Target, an SRPBCC family protein from Actinomycetes: MKNRSRSGGAAEVSLGQQTASRTEGTAVPRSFASAVIDAPPSVVWDFVKNFNGTPLYLDLVAESVITDGQSVDLLGCERVITLTDGRVVKETLVARDDIARSLTYHLTEGPFPFSNYYSTMRVTLISDTGGSFVDWSSVYDCDAVDAEANDHLLADQIYGAGLSQIKSRFVPTRTHA

Starting design, a 76-residue minibinder: MVEQLKSLLRQLKKYFKENGLDEDPMVKKSIKNLDKYLAEEEPSQERMRQTVELILMFVDDPDFKEKIARELEAIQ

A model of the two together, with the target as the first chain:
Amino acid sequence: MKNRSRSGGAAEVSLGQQTASRTEGTAVPRSFASAVIDAPPSVVWDFVKNFNGTPLYLDLVAESVITDGQSVDLLGCERVITLTDGRVVKETLVARDDIARSLTYHLTEGPFPFSNYYSTMRVTLISDTGGSFVDWSSVYDCDAVDAEANDHLLADQIYGAGLSQIKSRFVPTRTHA
Amino acid sequence: MVEQLKSLLRQLKKYFKENGLDEDPMVKKSIKNLDKYLAEEEPSQERMRQTVELILMFVDDPDFKEKIARELEAIQ
Repeated sequence: MKNRSRSGGAAEVSLGQQTASRTEGTAVPRSFASAVIDAPPSVVWDFVKNFNGTPLYLDLVAESVITDGQSVDLLGCERVITLTDGRVVKETLVARDDIARSLTYHLTEGPFPFSNYYSTMRVTLISDTGGSFVDWSSVYDCDAVDAEANDHLLADQIYGAGLSQIKSRFVPTRTHA
Repeated sequence: MVEQLKSLLRQLKKYFKENGLDEDPMVKKSIKNLDKYLAEEEPSQERMRQTVELILMFVDDPDFKEKIARELEAIQ
């Protein structure tokens, strides 16, 4: 039975059709994805904390280079990302906390219709299993007409897809190799 | 210089094949990038070094990881 059309007639309207950025200047667009990863936080964090690591888990990223010979751990270091279509993205590492297992970066140049972009990846212990809850989120400014497409790009195609790739790295399989 | 990097790449490819990682999408992407950089008319040592550093995240054998890291440092 079509749950969404019958029981969700108001739900489709209430599910945020045009809710993102419908009122000018009242809400800052945000994008978010999360995943449960069956590995200890220290193991997951050691993988995620590498600021130059996006080519490993983002299919749209062809390569990433930390500029000027800077350390990947240096606050303020810049990564220059080349997308698979040749477009360039530049970002700086703004914060990293190895105790809280979070890092935040700022987009300084990119081919996207948004600005003032800050994004955070965070790894949190799930205490009852010893596994990890990983979330990847951002805040940014954009025109209302771009809000839905930006959210789909960021939450679904970057954060969600990236977390899925990271999760597949740590899923125990019959790997005797 | 290029010869030493080719030697490192051969060692990495062998390690990943022997450990069943040669079909891993992340490993394949890094190896593809290394192959590309080595084939360039003017190879960039910095891009190659940073790519090797990333792919070493997939090496679980600490002795092999240290060996590759040491050999990479020696090329400079």

The site includes a hydrophobic patch formed by target Phe47, Pro55, Leu56 and Tyr57, flanked by Gln165 and Arg169. It continues through a loop carrying Asp59 into a strand running from Ala62 to Ile66. The binder faces this surface with its second and third helices.

All structures and effects described here come from computer modelling, and none has been confirmed by experiment. Each mutant carries one change to the binder and is compared with the reference, the best design up to that point.

## Mutant 1: position 25

Changing proline 25 to lysine is computed to be highly favorable. The proline, in the binder's second helix, has no lasting contact with the target, whereas the lysine forms a salt bridge with target Asp59. A long, positively charged side chain suits this acidic loop residue, and replacing a proline may also help the helix. A few contacts shift elsewhere, including a new hydrogen bond from binder Glu46 to the backbone of target Gly69. Lys25 is carried forward.

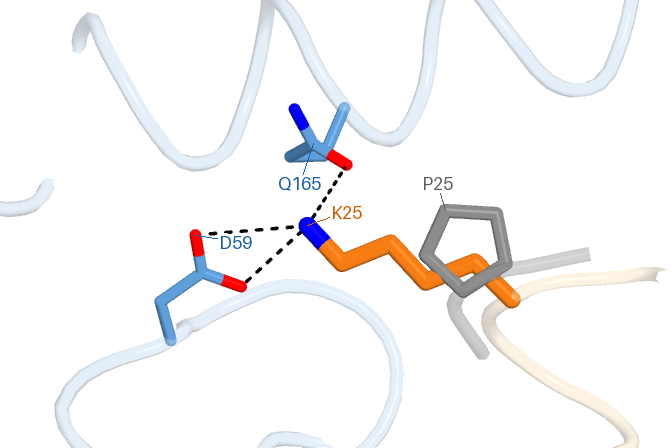
Proline 25 to lysine, with the old side chain in gray, the new one in orange, and target Asp59 and Gln165 in blue. Dashes in these pictures mark polar contacts in a single prediction; the discussion ignores those that don't recur across predictions.

## Mutant 2: position 47

With arginine 47 to methionine, in the third helix, computed binding goes down. In the reference, the arginine lies against target Val65 and forms a salt bridge with target Glu63. Methionine preserves the nonpolar contact but cannot pair with the acid, which probably accounts for the loss. Arg47 stays.

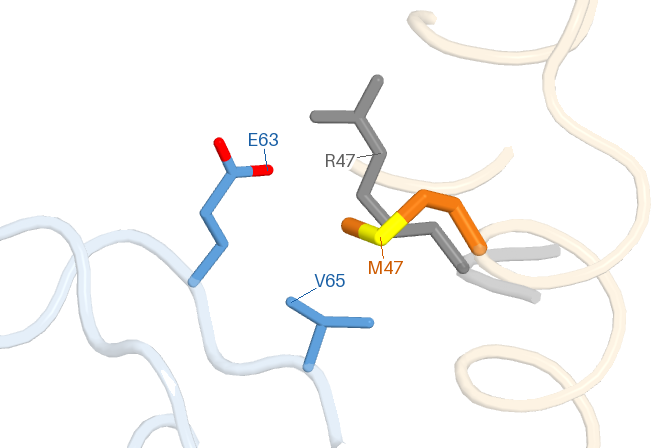
Arginine 47 to methionine, near target Glu63 and Val65.

## Mutant 3: position 46

The predicted effect of glutamate 46 to leucine is positive. The glutamate, in the third helix, hydrogen-bonds to the backbone of target Asp68 and Gly69. Leucine gives up those bonds and rests against target Val65. Covering this nonpolar side chain may be worth more than polar bonds that hold a negative charge near an aspartate. The reference now carries Lys25 and Leu46.

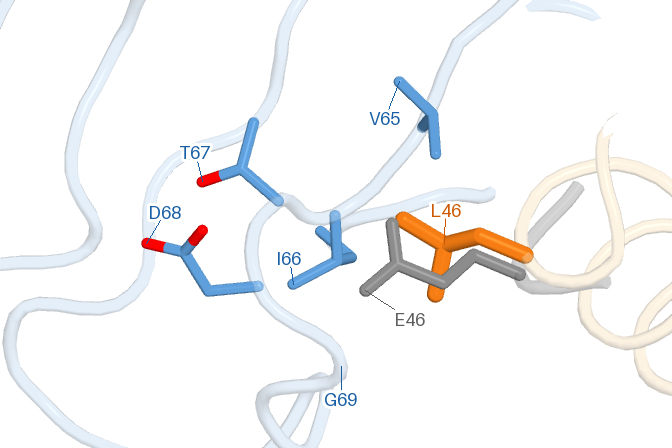
Glutamate 46 to leucine, beside the target segment from Val65 to Gly69.

## Mutant 4: position 33

Changing asparagine 33 to phenylalanine leaves computed binding about the same. This second-helix residue trades a hydrogen bond to the backbone of target Ala62 for packing against target Pro55. Nearby, binder Lys29 takes over the Asp59 salt bridge from Lys25, while losing its own packing with target Pro55 and its bond to the backbone of target Leu58. Gains and losses appear to cancel, and the change is not kept.

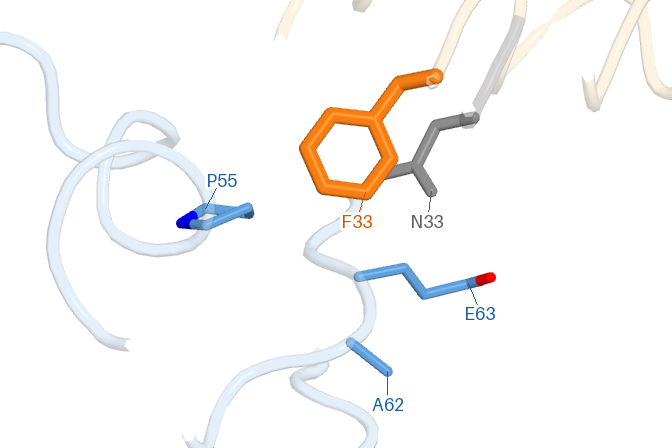
Asparagine 33 to phenylalanine, with target Pro55, Ala62 and Glu63.

## Mutant 5: position 50

The mutant with glutamine 50 to asparagine is less likely to bind, by the model. From the third helix, both amides hydrogen-bond to target Asn52 and the backbone of target Ile66. The shorter asparagine, however, packs against Val65 in place of Ile66. Since the polar partners are unchanged, glutamine's extra reach and its fit against Ile66 seem to matter. Gln50 is retained.

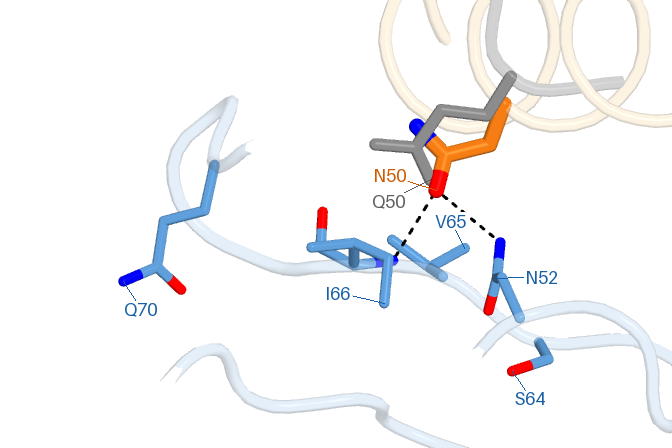
Glutamine 50 to asparagine, among target Asn52, Val65 and Ile66.

## Mutant 6: position 54

Computed binding goes down sharply with leucine 54 to histidine. The leucine, in the third helix, only grazes target Asn50, Asn52, Gly53 and Leu56. Histidine hydrogen-bonds to the side chain and backbone of Asn52 and presses against Pro55 and Leu56, so its own contacts do not explain the drop. Burying a polar ring may be costly, or the ring may disturb neighboring packing, as binder Met26 loses contact with target Phe47. The reference keeps Leu54.

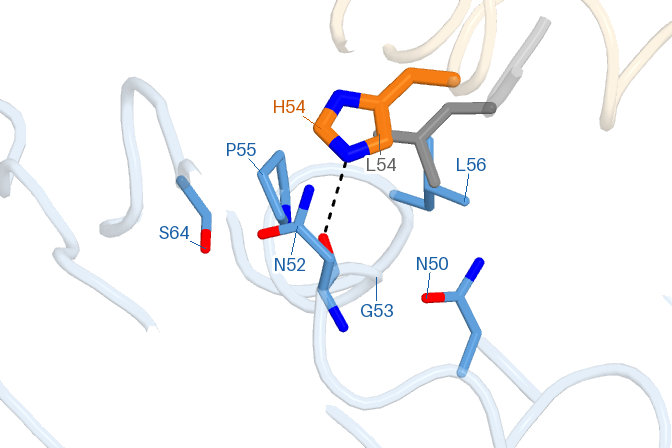
Leucine 54 to histidine, facing target Asn52, Pro55 and Leu56.

## Mutant 7: position 33

Changing asparagine 33 to histidine is computed to be unfavorable. The bond to the backbone of target Ala62 disappears, and the Asp59 salt bridge passes from binder Lys25 to Lys29. Both also happen with phenylalanine at no net cost, so the difference probably lies elsewhere. Histidine merely brushes target Pro55 and Ala62, offering little packing in return, and Lys29 loses its backbone bond to target Val61 as well as the one to target Leu58. Asn33 stays.

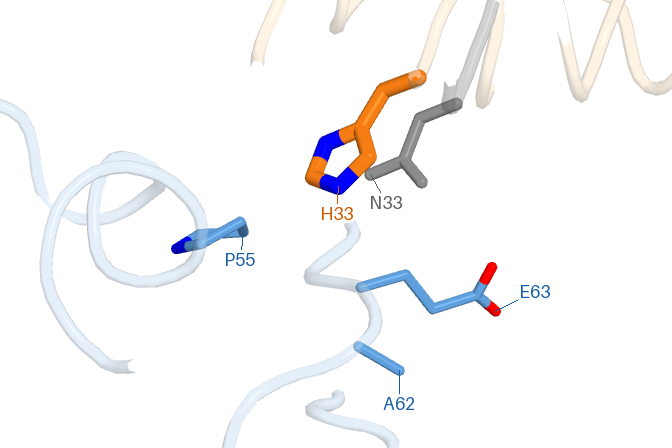
Asparagine 33 to histidine, near target Pro55, Ala62 and Glu63.

## Mutant 8: position 60

The predicted effect of aspartate 60 to alanine is neutral. In this binder loop, neither side chain holds a steady contact with the target, which fits the lack of effect. A salt bridge appears between binder Asp24 and target Arg169 without evident benefit. The reference is unchanged.

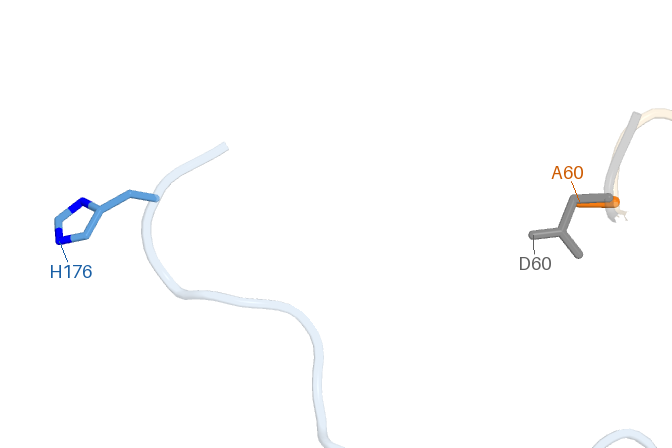
Aspartate 60 to alanine, shown with target His176.

## Mutant 9: position 26

Changing methionine 26 to glutamate makes the design less likely to bind, by the model. The methionine extends from the second helix to lie against target Phe47, Leu56, Tyr57 and Gln165. Glutamate instead forms a hydrogen bond with Gln165 and a salt bridge with Arg169. These polar contacts at the rim apparently cannot make up for the lost cover of the hydrophobic patch. Met26 is retained.

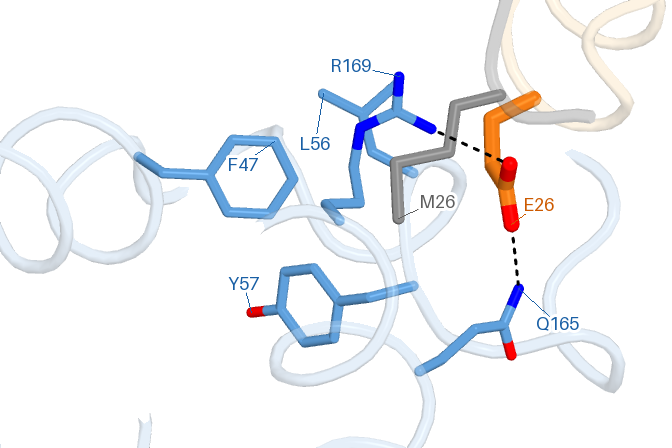
Methionine 26 to glutamate, with target Phe47, Leu56, Tyr57, Gln165 and Arg169.

## Mutant 10: position 60

With aspartate 60 to glutamate, computed binding holds roughly level. The loop residue keeps its charge and grows by one methylene group, but still finds no stable partner on the target. The change is not carried forward.

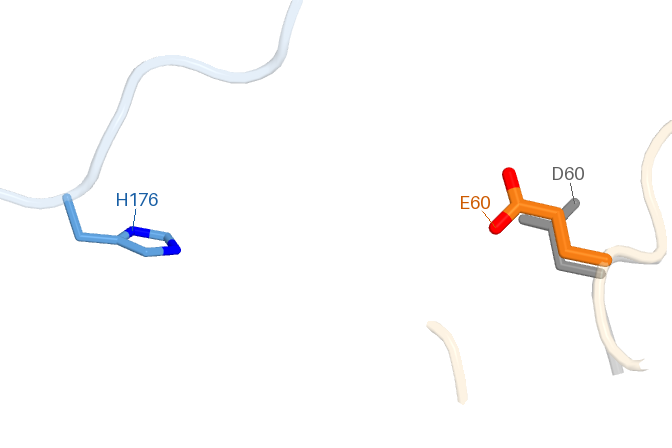
Aspartate 60 to glutamate, shown with target His176.

## Mutant 11: position 58

Computed binding goes up with phenylalanine 58 to leucine. The phenylalanine, in the third helix, touches target Phe47, Leu56 and Arg169, while leucine keeps only the contact with Leu56. Elsewhere, binder Leu54 comes to rest on target Pro55, and binder Asp60 gains a salt bridge with Arg169. The smaller hydrophobic side chain may let the helix settle more comfortably against the site. Leu58 joins Lys25 and Leu46 in the reference.

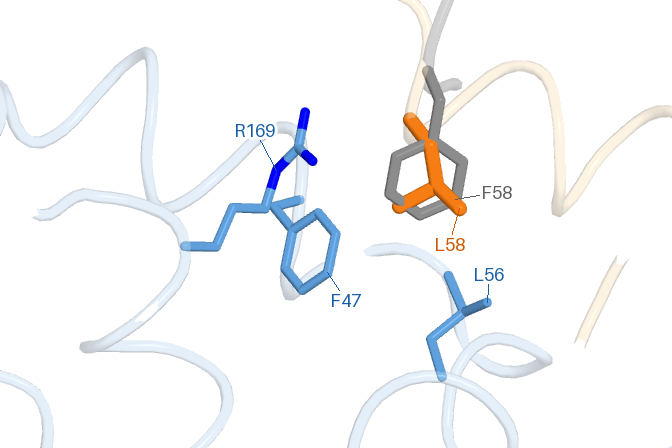
Phenylalanine 58 to leucine, beside target Phe47, Leu56 and Arg169.

## Mutant 12: position 29

The predicted effect of lysine 29 to glutamate is strongly negative. From the second helix, the lysine hydrogen-bonds to the backbone of target Pro55, Leu58 and Val61 and lies along Pro55. Its ammonium group is well suited to a cluster of backbone carbonyl oxygens. Glutamate cannot donate such bonds and keeps no steady target contact, which probably explains the drop. Binder Met26 also loses touch with target Tyr57. Lys29 stays.

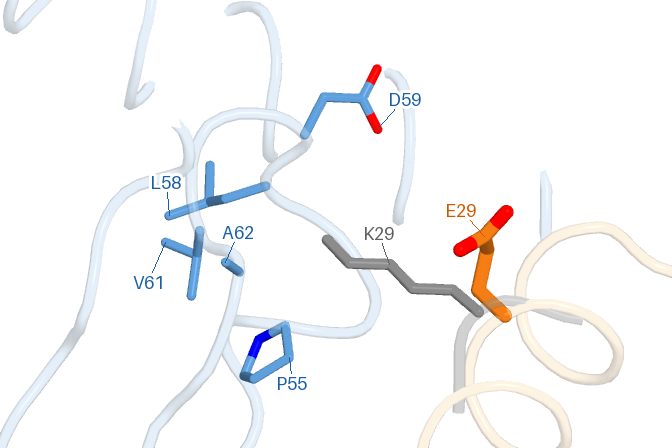
Lysine 29 to glutamate, with target Pro55, Leu58, Asp59 and Val61.

## Mutant 13: position 36

After lysine 36 to histidine, the design is about as likely to bind as the reference, by the model. The lysine, in the second helix, only skims target Glu63, and histidine has no consistent contact. The position appears peripheral, and the change is not kept.

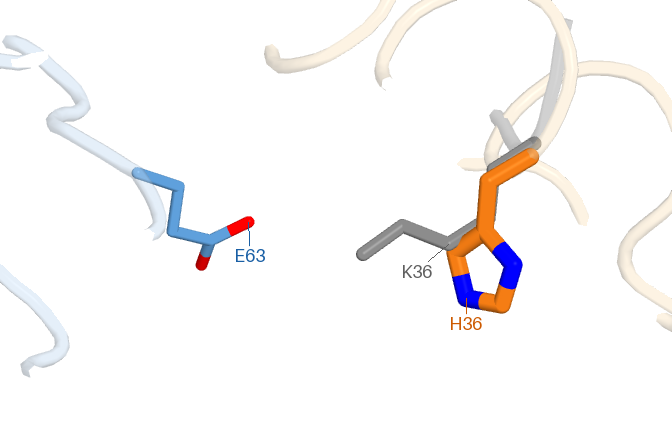
Lysine 36 to histidine, near target Glu63.

## Mutant 14: position 60

Aspartate 60 to glutamate, now made in the reference carrying binder Leu58, is again computed to be neutral. This time the aspartate has a salt bridge with target Arg169, which glutamate loses. That bridge therefore seems to contribute little, and it is unlikely to be the main source of the gain at position 58. Asp60 remains.

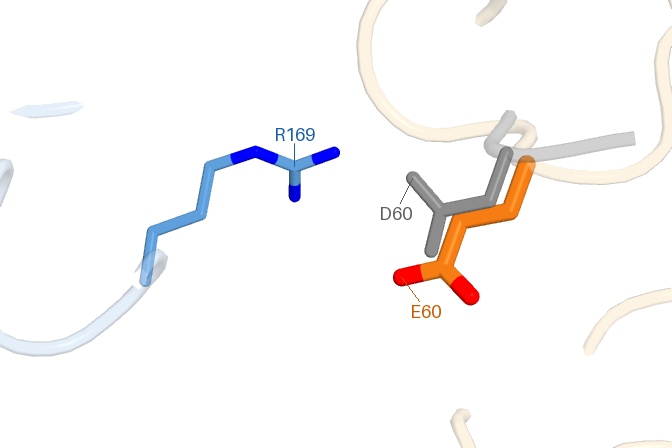
Aspartate 60 to glutamate, shown with target Arg169.

## Mutant 15: position 26

Changing methionine 26 to aspartate is computed to be unfavorable. Like glutamate, aspartate bonds to target Gln165 and Arg169 but gives up the packing against Phe47, Leu56 and Tyr57. It also brings a negative charge close to target Asp59, and the salt bridges made by binder Arg47 and Asp60 disappear. Together, the two acidic mutants suggest that nonpolar contact is the main contribution of this position. The reference keeps Met26.

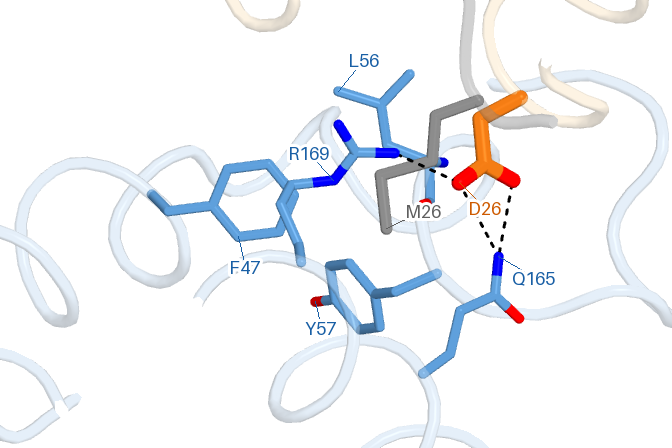
Methionine 26 to aspartate, among target Phe47, Leu56, Tyr57, Gln165 and Arg169.

## Mutant 16: position 58

The mutant with binder leucine 58 to lysine is far less likely to bind, by the model. The nonpolar contact with target Leu56 is lost, and a positive charge now sits close to target Arg169. Binder Met26 also separates from target Phe47. Charge repulsion and poorer cover of the hydrophobic patch probably act together. The leucine stays.

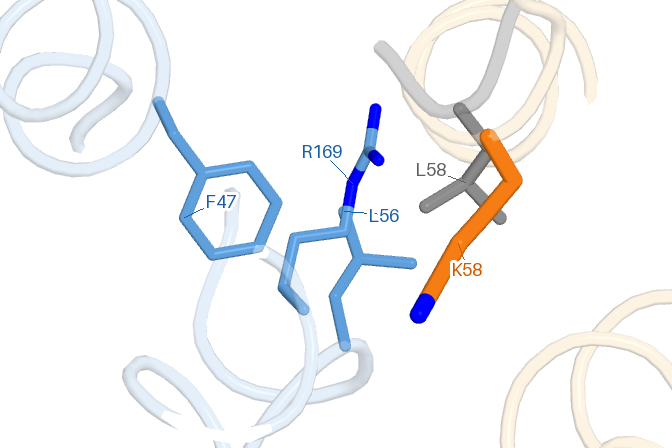
Leucine 58 to lysine, facing target Phe47, Leu56 and Arg169.

## Mutant 17: position 29

With lysine 29 to histidine, the predicted effect is negative. The bonds to the backbone of target Pro55, Leu58 and Val61 are lost, as is the contact between binder Met26 and target Tyr57. Histidine does lie against target Pro55 and Ala62 and hydrogen-bonds to the Ala62 backbone, which may be why it costs less than glutamate. Lys29 is retained.

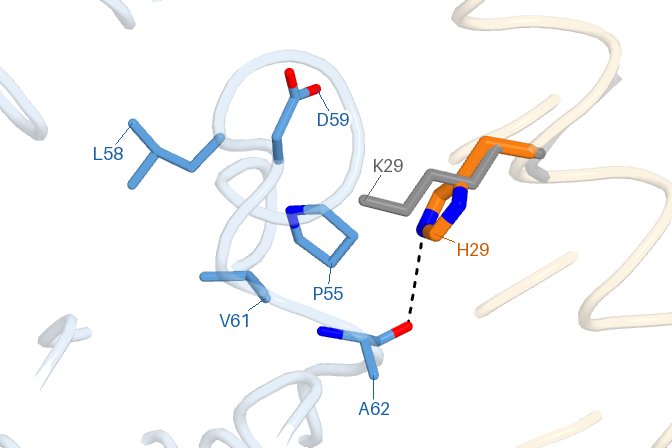
Lysine 29 to histidine, with target Pro55, Leu58, Val61 and Ala62.

## Mutant 18: position 29

Changing lysine 29 to methionine sends computed binding down steeply. Methionine is long and flexible like lysine but lacks the charged tip, and it holds no steady contact with the target. Binder Met26 again loses target Tyr57. Because a neutral side chain also incurs a large penalty, the missing backbone bonds are a likelier common cause than repulsion of glutamate's charge. The reference is unchanged.

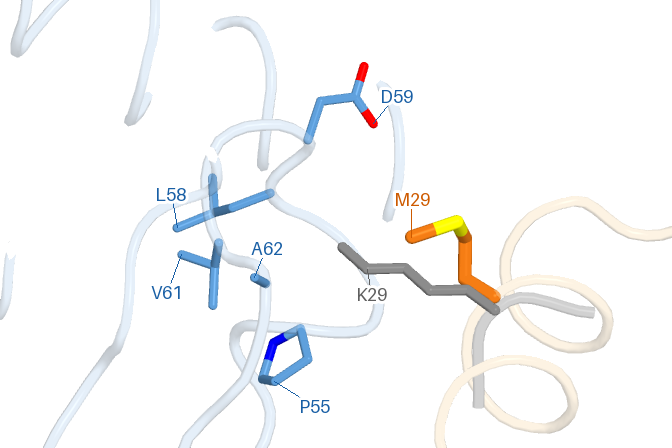
Lysine 29 to methionine, beside target Pro55, Leu58, Asp59 and Val61.

## Best design and site preferences

The best design combines proline 25 to lysine, glutamate 46 to leucine and phenylalanine 58 to leucine. Its predicted binding is far better than that of the starting design, and its interface is modelled with confidence.

Final sequence: MVEQLKSLLRQLKKYFKENGLDEDKMVKKSIKNLDKYLAEEEPSQLRMRQTVELILMLVDDPDFKEKIARELEAIQ

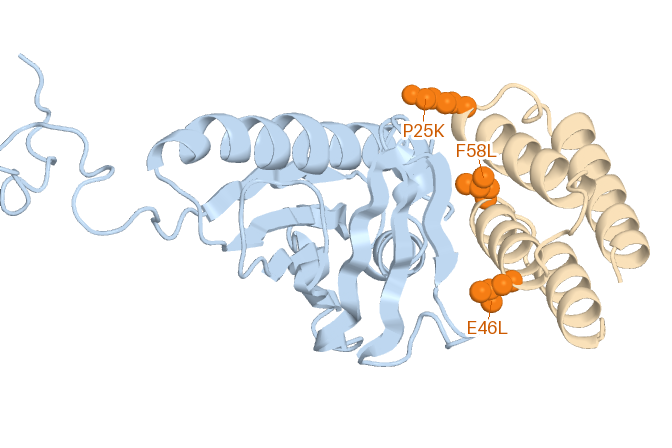
The final complex, with the target in pale blue, the binder in pale orange, and binder Lys25, Leu46 and Leu58 as orange spheres.

At the target's Asp59 loop, the predictions favor two binder lysines with distinct roles. Lys25 pairs with the acid, while Lys29 donates hydrogen bonds to the surrounding backbone, a role that glutamate, histidine and methionine do not reproduce. Over the hydrophobic patch, they favor methionine at binder position 26 and leucine at 54 and 58, with leucine preferred to the bulkier phenylalanine at 58. Binder Met57 also covers this patch but is not varied.

Along the target strand, the preferred binder residues are a nonpolar Leu46 against Val65, a positively charged Arg47 opposite Glu63, and Gln50, whose amide bonds to Asn52 and whose length lets it rest on Ile66. Binder position 33 accepts asparagine or phenylalanine better than histidine, and positions 36 and 60 are insensitive to the changes tried.

The predictions argue against acids at binder position 26, histidine at 54, a positive charge at 58 beside target Arg169, and removal of the lysine at 29. Around the hydrophobic patch, they favor well-fitted nonpolar side chains even where a polar replacement adds hydrogen bonds or a salt bridge.